The target is a ParE-like toxin domain-containing protein from Enterobacterales: MLIVTSHANENVINRSFSMLSEYYDGKKVYQVIKPKHYLSIHVSLRWRLLSKDKGHRWVLMTHERYNKQIKF

The starting binder is an antibody Fv: VH: EVQLVQSGAEVKKPGSSVKVSCKASGYSFTESILSWVRQAPGQGLEWMGEINLDIGRTYYAQKFQGRVTITADESTSTAYMELSSLRSEDTAVYYCARQDLYIPINGYYWGQGTLVTVSS VL: NFMLTQPHSVSESPGKTVTISCTRSSGSIGWSFVQWYQQRPGSAPTTVIYRNSHRLSGVPDRFSGSIDSSSNSASLTISGLKTEDEADYYCQSNGISSVPVVFGGGTKLTVL

Structure prediction before any mutation:
């Protein structure tokens, strides 16, 4: 599930879901972020996807917000 | 095999509460998302909320926020949905439904449904 | 906050092909996966299609799903139609904000 909590344009949203489609097809488009084992997808320079629930919900956020969120 | 067995039909008065149970078997209980979906007579399906059983986090549809509570008991592999302040429009079949957390989303596995009738 | 609109009913003869549409009112159909559920009278729903086009194990290959960005819709197609396919069919998708799960209004398929 893709969740958008920041103002992102349609191109970013479309690219984000395209990468999530690959994730759900079993492709390794993600990284595991230790120590909490969050899943992360690099969408672009400014945009990240973060899952804190093993890939059920993915939150699209700016790189700045992402850097704060992975610490919690 | 995955099975979801729900509690039996209930008749309730307006203003009361109902708590429907959903006992799971045939898979790891905590490696799943368990959702509640209702269907009023002759109507379509309506999502009420879910619980991520791995992390214990709940999410509710805005329509039901403040009236619905979803809980689980890991020791009995049973989830519960409680709906309060019942009205006649809450008369429906209530389904629990499961998604696998670790396998790519493969849709819901559905319980048999529980009829809740709210009448004066 | 979006709706999934399905035709109220469709009908077709055995052996023919039927397509059930599911149109998203706002946002893109491509921003979430579409699932399809079959519900026979008096029974719980069962999953037919998940993630737009994947059949659940045990579902015949005459069932197929697709999405179309130009019409902002999803489609369930049933070829080689059988009388046992007579049921209600629901599409389902997810929002990208505060509305997590949305079902279509359902379509009654009649096999004549």
């Amino acid at each position: 599930m893709l969740i958008v909590t920041s103002h992102a344009n349609e191109n970013v949203i479309n690219r984000s879901f395209s990468m999530l489609s690959e994730y759900y097809d079993g492709k390794k488009v993600y990284q595991v972020i230790k120590p909490k084992h969050y899943l992360s997808i690099h969408v672009s320079l400014r945009w990240r996807l973060l899952s804190k629930d093993k890939g059920h919900r993915w939150v699209l956020m700016t790189h700045e917000r992402y850097n704060k969120q992975i610490k919690f | 095999e995955v099975q979801l067995v729900q509690s039996g039909a209930e008749v309730k008065k307006p203003g009361s509460s109902v708590k429907v149970s959903c006992k799971a078997s045939g898979y790891s209980f905590t490696e799943s998302i368990l959702s509640w979906v209702r269907q009023a007579p002759g109507q379509g399906l309506e999502w009420m909320g879910e619980i991520n059983l791995d992390i214990g986090r709940t999410y509710y549809a805005q329509k039901f926020q403040g009236r619905v509570t979803i809980t689980a008991d890991e020791s009995t592999s049973t989830a519960y949905m409680e709906l309060s302040s019942l009205r006649s429009e809450d008369t429906a079949v209530y389904y629990c439904a499961r998604q696998d957390l670790y396998i790519p989303i493969n849709g819901y596995y559905w319980g048999q449904g529980t009829l809740v009738t709210v009448s004066s | 906050n979006f709706m999934l609109t399905q035709p109220h009913s469709v009908s077709e003869s055995p052996g023919k092909t039927v397509t059930i549409s599911c149109t998203r009112s706002s946002g893109s159909i491509g921003w979430s996966f579409v699932q399809w559920y079959q519900q026979r009278p008096g029974s719980a729903p069962t999953t037919v299609i998940y993630r737009n086009s994947h059949r659940l194990s045990g579902v015949p290959d005459r069932f197929s799903g697709s999405i179309d960005s130009s019409s902002n819709s999803a489609s369930l197609t049933i070829s080689g139609l059988k009388t046992e396919d007579e049921a209600d069919y629901y599409c389902q998708s997810n929002g990208i904000s505060s509305v997590p799960v949305v079902f279509g209004g359902g379509t009654k398929l009649t096999v004549l």

The site combines a helical stretch of the target, from Glu10 to Asp25, with its N-terminal residues and a largely basic patch around Lys54, His56 and Arg57. Binder residues are marked HC (heavy chain) or LC (light chain) and numbered sequentially along each chain; unmarked residues are the target's. Every structure and binding outcome here is a prediction from a modelled interface, not a measurement. Each variant is compared with its parent, the best design so far.

Q: What is the predicted consequence of LC I96L for target engagement?

A: Probably weaker engagement. In CDR-L3, LC Ile96 rests against Val4 and Ile13 and shares a backbone hydrogen bond with Val4. Leucine branches differently and may fit less well in this parent, but the variant has no reliable pose to confirm that.

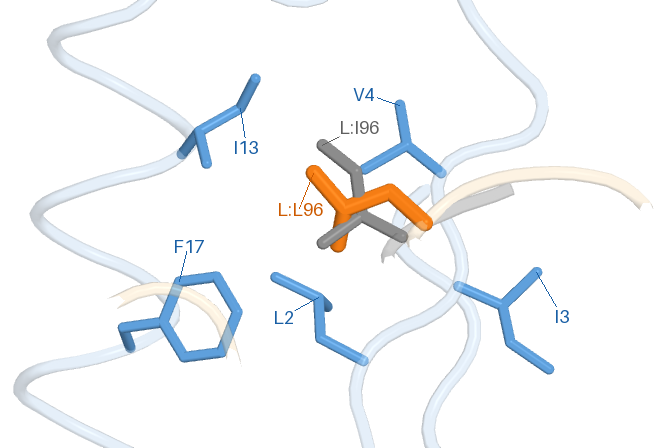
LC I96L near Leu2, Ile3, Val4, Ile13 and Phe17, with the old side chain gray, the new one orange and target residues blue. Throughout, dashed lines are the polar contacts of just the one model drawn; the text goes by what most predictions agree on, which may be fewer bonds.

Q: Does HC Y59F undermine what the parent already does well?

A: Yes, it is predicted to. HC Tyr59 in CDR-H2 lies against Arg57. Phenylalanine keeps the ring and drops the hydroxyl, suggesting that this polar group matters beside the arginine, though the new contacts are uncertain.

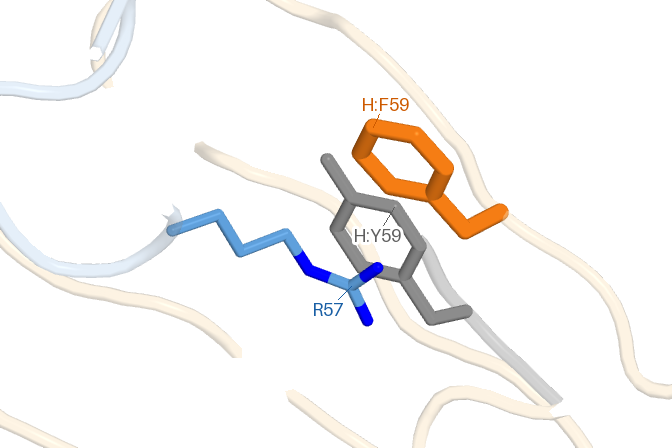
HC Y59F beside target Arg57.

Q: Is HC I33V predicted to be an improvement on the parent?

A: Yes, an improvement, and it is carried forward. Valine, one carbon smaller, preserves this CDR-H1 position's contact with His56, while HC Asn52 gains a hydrogen bond to Asp53. Less bulk may let the neighbouring loop settle closer.

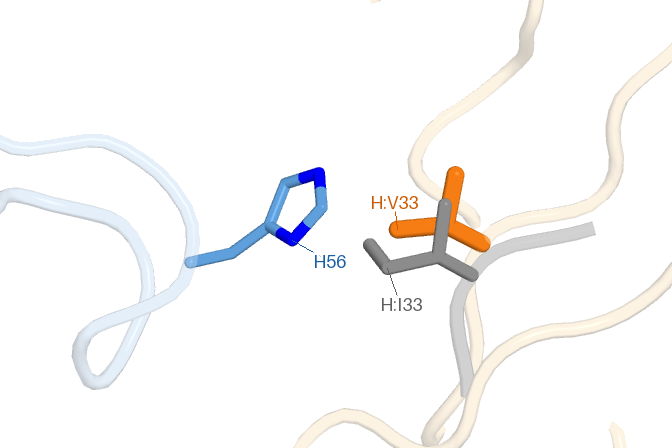
HC I33V beside target His56.

Q: With HC Val33 in place, does LC I96L make this a weaker binder?

A: No, predicted binding is about unchanged, and the parent stays. Leucine reproduces isoleucine's contacts here with Leu2, Val4 and Ile13, including the backbone bond to Val4. LC Ser98 adds a backbone hydrogen bond to Arg57, with no clear net benefit.

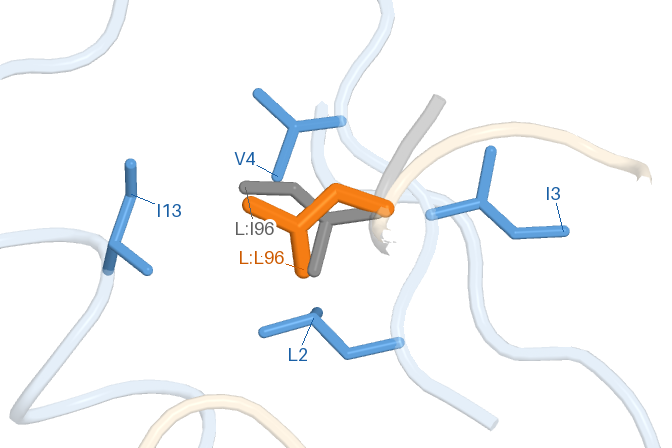
LC I96L among target Leu2, Ile3, Val4 and Ile13.

Q: Would LC R51Y tighten or loosen the grip on the target?

A: Loosen it greatly, by prediction. LC Arg51 in CDR-L2 leans on Tyr24 and forms a salt bridge with Asp25. The variant cannot be placed with confidence, but neutral tyrosine cannot supply that charge pair, a likely cause of the loss.

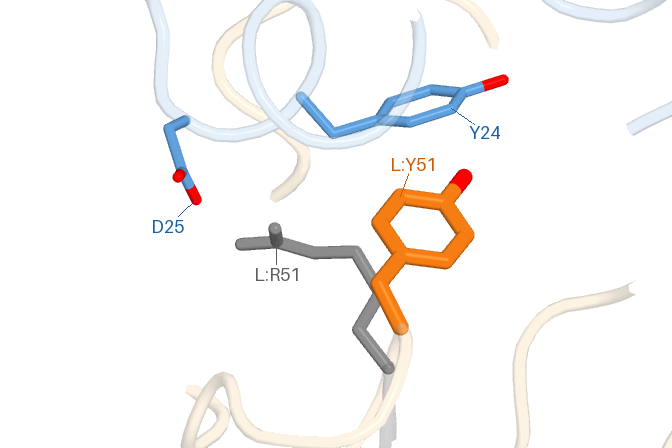
LC R51Y beside target Tyr24 and Asp25.

Q: What should HC Y59L do to target engagement?

A: Probably weaken it sharply. In this parent, HC Tyr59 both touches Arg57 and hydrogen-bonds to it. Leucine offers neither a flat ring nor a hydroxyl, which may explain why no dependable pose emerges.

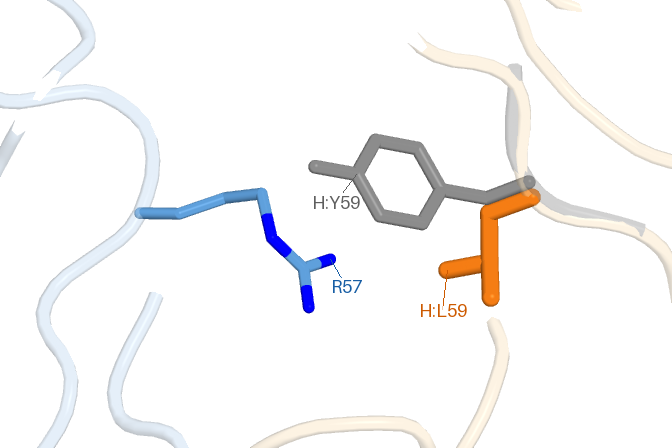
HC Y59L laid onto the parent's pose, beside target Arg57.

Q: Does HC V33Q + N52I undermine the parent's hold?

A: Yes, the predicted hold is far weaker. The pair puts a longer, polar side chain where HC Val33 meets His56 and removes the HC Asn52 amide that bonds to Asp53. The new arrangement is uncertain, and either substitution or both could be responsible.

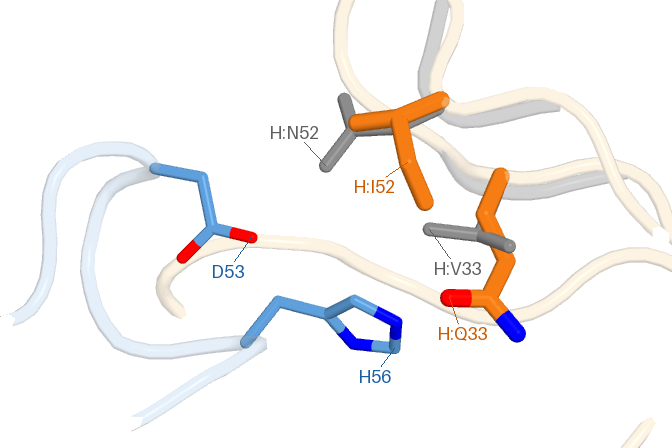
HC V33Q + N52I laid onto the parent's pose, near target Asp53 and His56.

Q: Is the HC L34I variant expected to improve on the parent?

A: Yes, and it becomes the parent. Neither side chain at this CDR-H1 position touches the target steadily. Elsewhere, HC Asn52 shifts its hydrogen bond to the backbone of Asp53, and HC Ile103 gains contact with Gly26. The effect seems indirect, perhaps through packing beneath the binding loops.

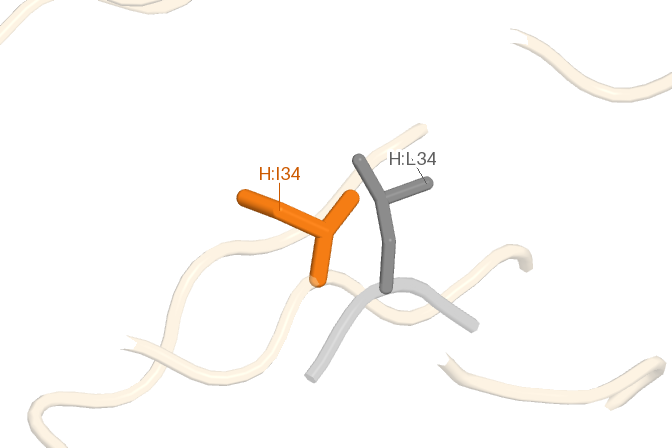
HC L34I, with no target residue close enough to draw.

Q: Does LC W31G make this a weaker binder?

A: Yes, a far weaker one in the prediction. LC Trp31 in CDR-L1 lies across Glu10 and Ile13 and hydrogen-bonds to Asn14. Glycine has no side chain to do either job, and the variant finds no convincing pose.

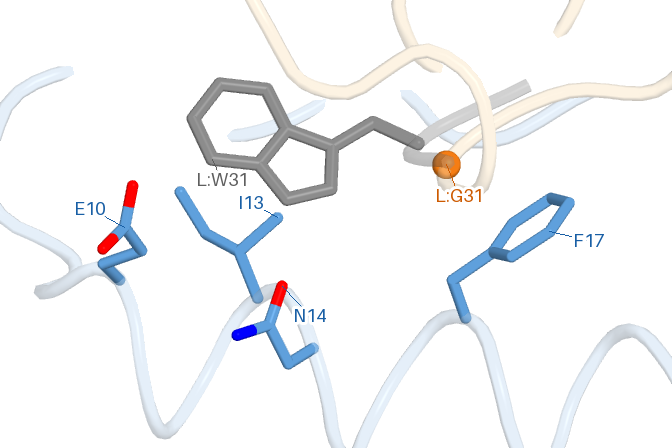
LC W31G laid onto the parent's pose, near target Glu10, Ile13, Asn14 and Phe17.

Q: Would HC E50M + Y59R tighten or loosen the grip?

A: It is predicted to loosen it greatly. HC Glu50 hydrogen-bonds to His56 and pairs its charge with Arg57, which HC Tyr59 also touches. Removing an acid and adding a base plausibly makes this surface repel Arg57, but the pose is unresolved and the two effects cannot be separated.

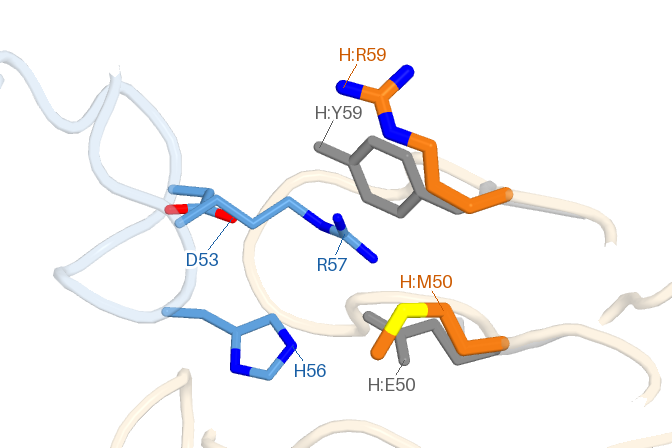
HC E50M + Y59R laid onto the parent's pose, near target Asp53, His56 and Arg57.

Q: What is the predicted consequence of LC W31M for engagement?

A: Probably much weaker engagement. Methionine keeps tryptophan's contact with Ile13 but loses Glu10 and the bond to Asn14, so hydrophobicity alone seems insufficient. A new salt bridge from HC Glu31 to Lys54 and contact between HC Ile103 and Tyr30 do not compensate.

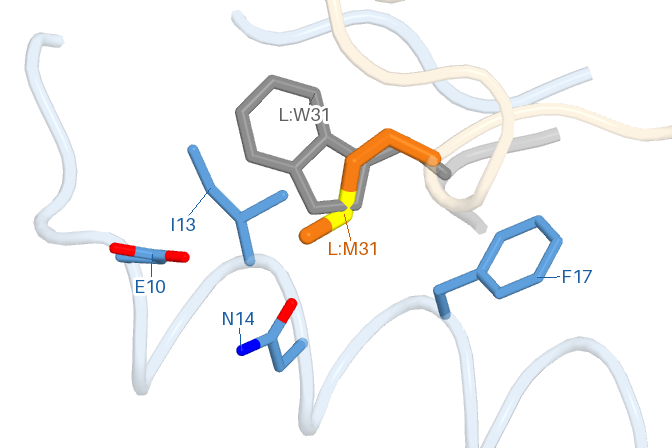
LC W31M beside target Glu10, Ile13, Asn14 and Phe17.

Q: Does HC Q99Y undermine what the parent does well?

A: Yes, severely, according to the prediction. HC Gln99 in CDR-H3 only grazes His56, whereas tyrosine presses against it. HC Tyr102 also gains packing and a hydrogen bond with Lys54, and the HC Asn52 bond moves from the backbone of Asp53 to its side chain. However, HC Ile103 leaves Gly26 and HC Ile105 leaves Tyr24. The ring may shift CDR-H3 toward one patch at the expense of another.

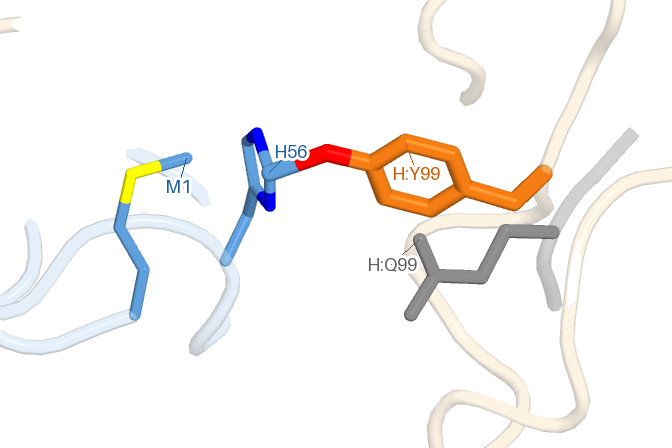
HC Q99Y near target Met1 and His56.

Q: Is LC W31S predicted to be an improvement?

A: No, a large step backward, with no trustworthy pose. Serine can form hydrogen bonds, but it is probably too short to cover Glu10 and Ile13 while reaching Asn14 as tryptophan does.

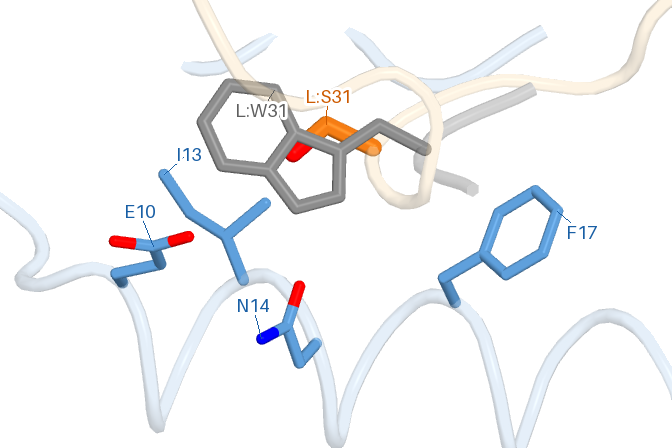
LC W31S near target Glu10, Ile13, Asn14 and Phe17.

Q: Does HC V33W make this a weaker binder?

A: Yes, predicted binding is much weaker. HC Val33 sits against His56, while tryptophan's placement is uncertain. Since valine also outperforms isoleucine, the likely problem is too much bulk for the space.

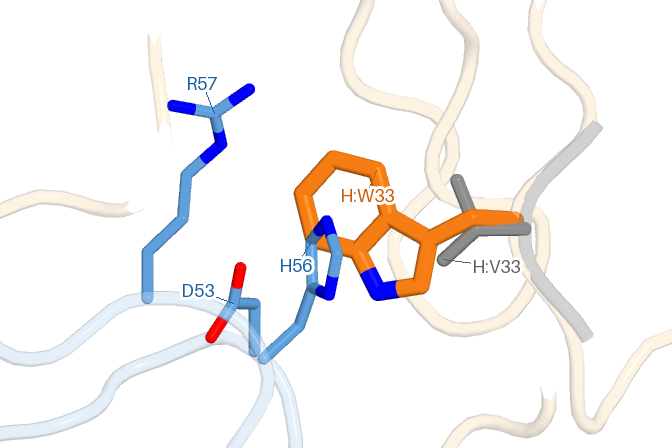
HC V33W laid onto the parent's pose, near target Asp53, His56 and Arg57.

Q: Would LC W31N tighten or loosen the grip?

A: The modelled grip is far looser. Asparagine keeps the Asn14 hydrogen bond and the Ile13 contact, and trades Glu10 for Phe17. LC Phe33 also picks up Leu20, and LC Ile96 reaches Phe17. A loss despite all this suggests that tryptophan's broad ring matters beyond its hydrogen bond.

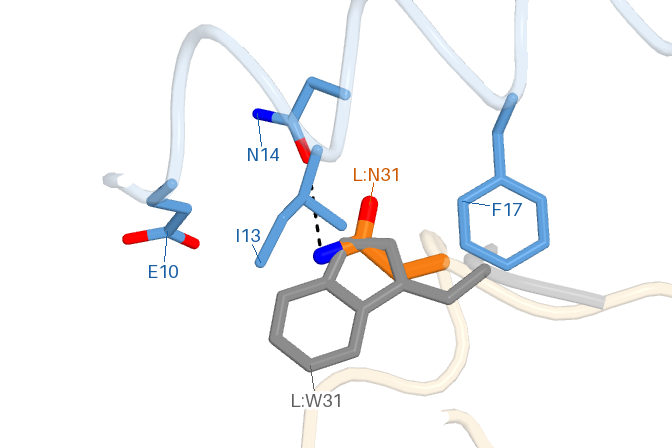
LC W31N beside target Glu10, Ile13, Asn14 and Phe17.

Q: What should LC S28N + I96L do to target engagement?

A: Probably strengthen it, and both substitutions are carried forward. LC position 28 in CDR-L1 makes no lasting target contact before or after. LC Leu96 keeps the backbone bond to Val4 but packs against Leu2 instead of Val4. Neither can take sole credit, since LC I96L alone is worse or neutral in earlier parents and LC S28N is untested alone.

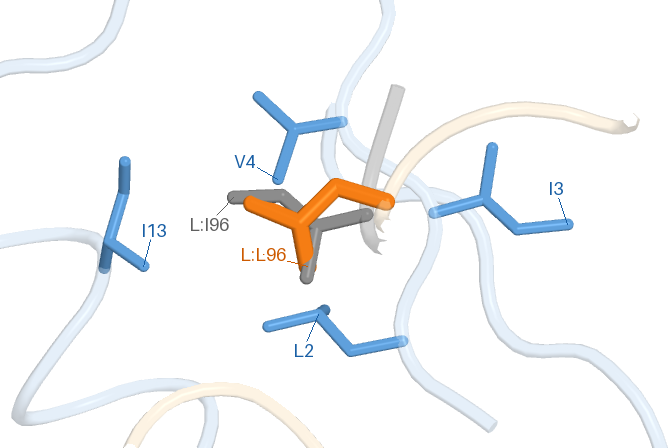
The LC I96L substitution among target Leu2, Ile3, Val4 and Ile13.

Q: Does LC V101M undermine what the parent already does well?

A: No, it is predicted to build on it, and it is kept. Neither valine nor the longer, more flexible methionine at this CDR-L3 position contacts the target consistently, so the contacts do not explain the gain.

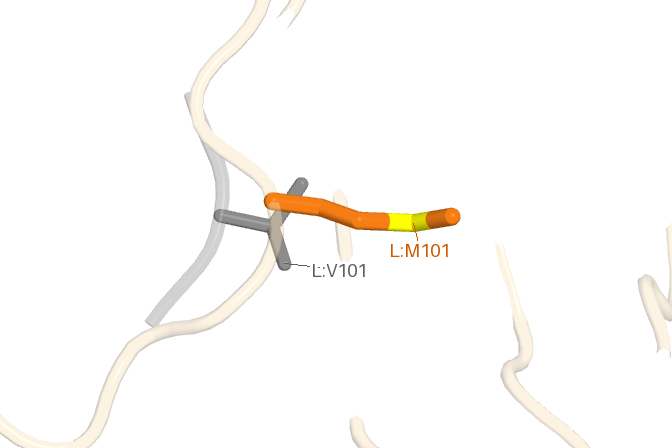
LC V101M, with no target residue close enough to draw.

The best design overall combines HC I33V + L34I with LC S28N + I96L + V101M and is predicted to bind far better than the start, with a confidently modelled interface: VH: EVQLVQSGAEVKKPGSSVKVSCKASGYSFTESVISWVRQAPGQGLEWMGEINLDIGRTYYAQKFQGRVTITADESTSTAYMELSSLRSEDTAVYYCARQDLYIPINGYYWGQGTLVTVSS VL: NFMLTQPHSVSESPGKTVTISCTRSSGNIGWSFVQWYQQRPGSAPTTVIYRNSHRLSGVPDRFSGSIDSSSNSASLTISGLKTEDEADYYCQSNGLSSVPMVFGGGTKLTVL

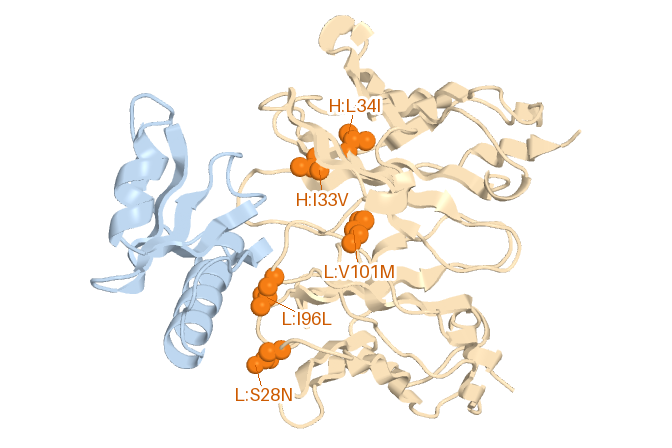
The whole final complex, with the target pale blue, the binder pale orange and side chains that differ from the start as orange spheres.

Along the target's helical stretch, the predictions favor a broad aromatic side chain that also donates a hydrogen bond: LC Trp31 far outperforms glycine, serine, methionine and asparagine. LC Phe33 covers Phe17, Ser21 and Tyr24, positively charged LC Arg51 pairs with Asp25, and hydrophobic HC Ile103, Pro104 and Ile105 lie along Tyr23 to Gly26. At the target's N-terminus, LC position 96 supplies a backbone bond to Val4 and an aliphatic side chain, with the choice of isoleucine or leucine depending on context.

Around His56 and Arg57, the predictions favor small, nonpolar HC Val33, acidic HC Glu50 and both the ring and hydroxyl of HC Tyr59, with HC Asn52 bonding to Asp53 and HC Asp54 pairing with Lys54 nearby. They argue against large rings at HC positions 33 and 99 and against giving up the charge pairs with Asp25 and Arg57. They also reward some modest hydrophobic changes outside direct contact, as with HC Ile34 and LC Met101.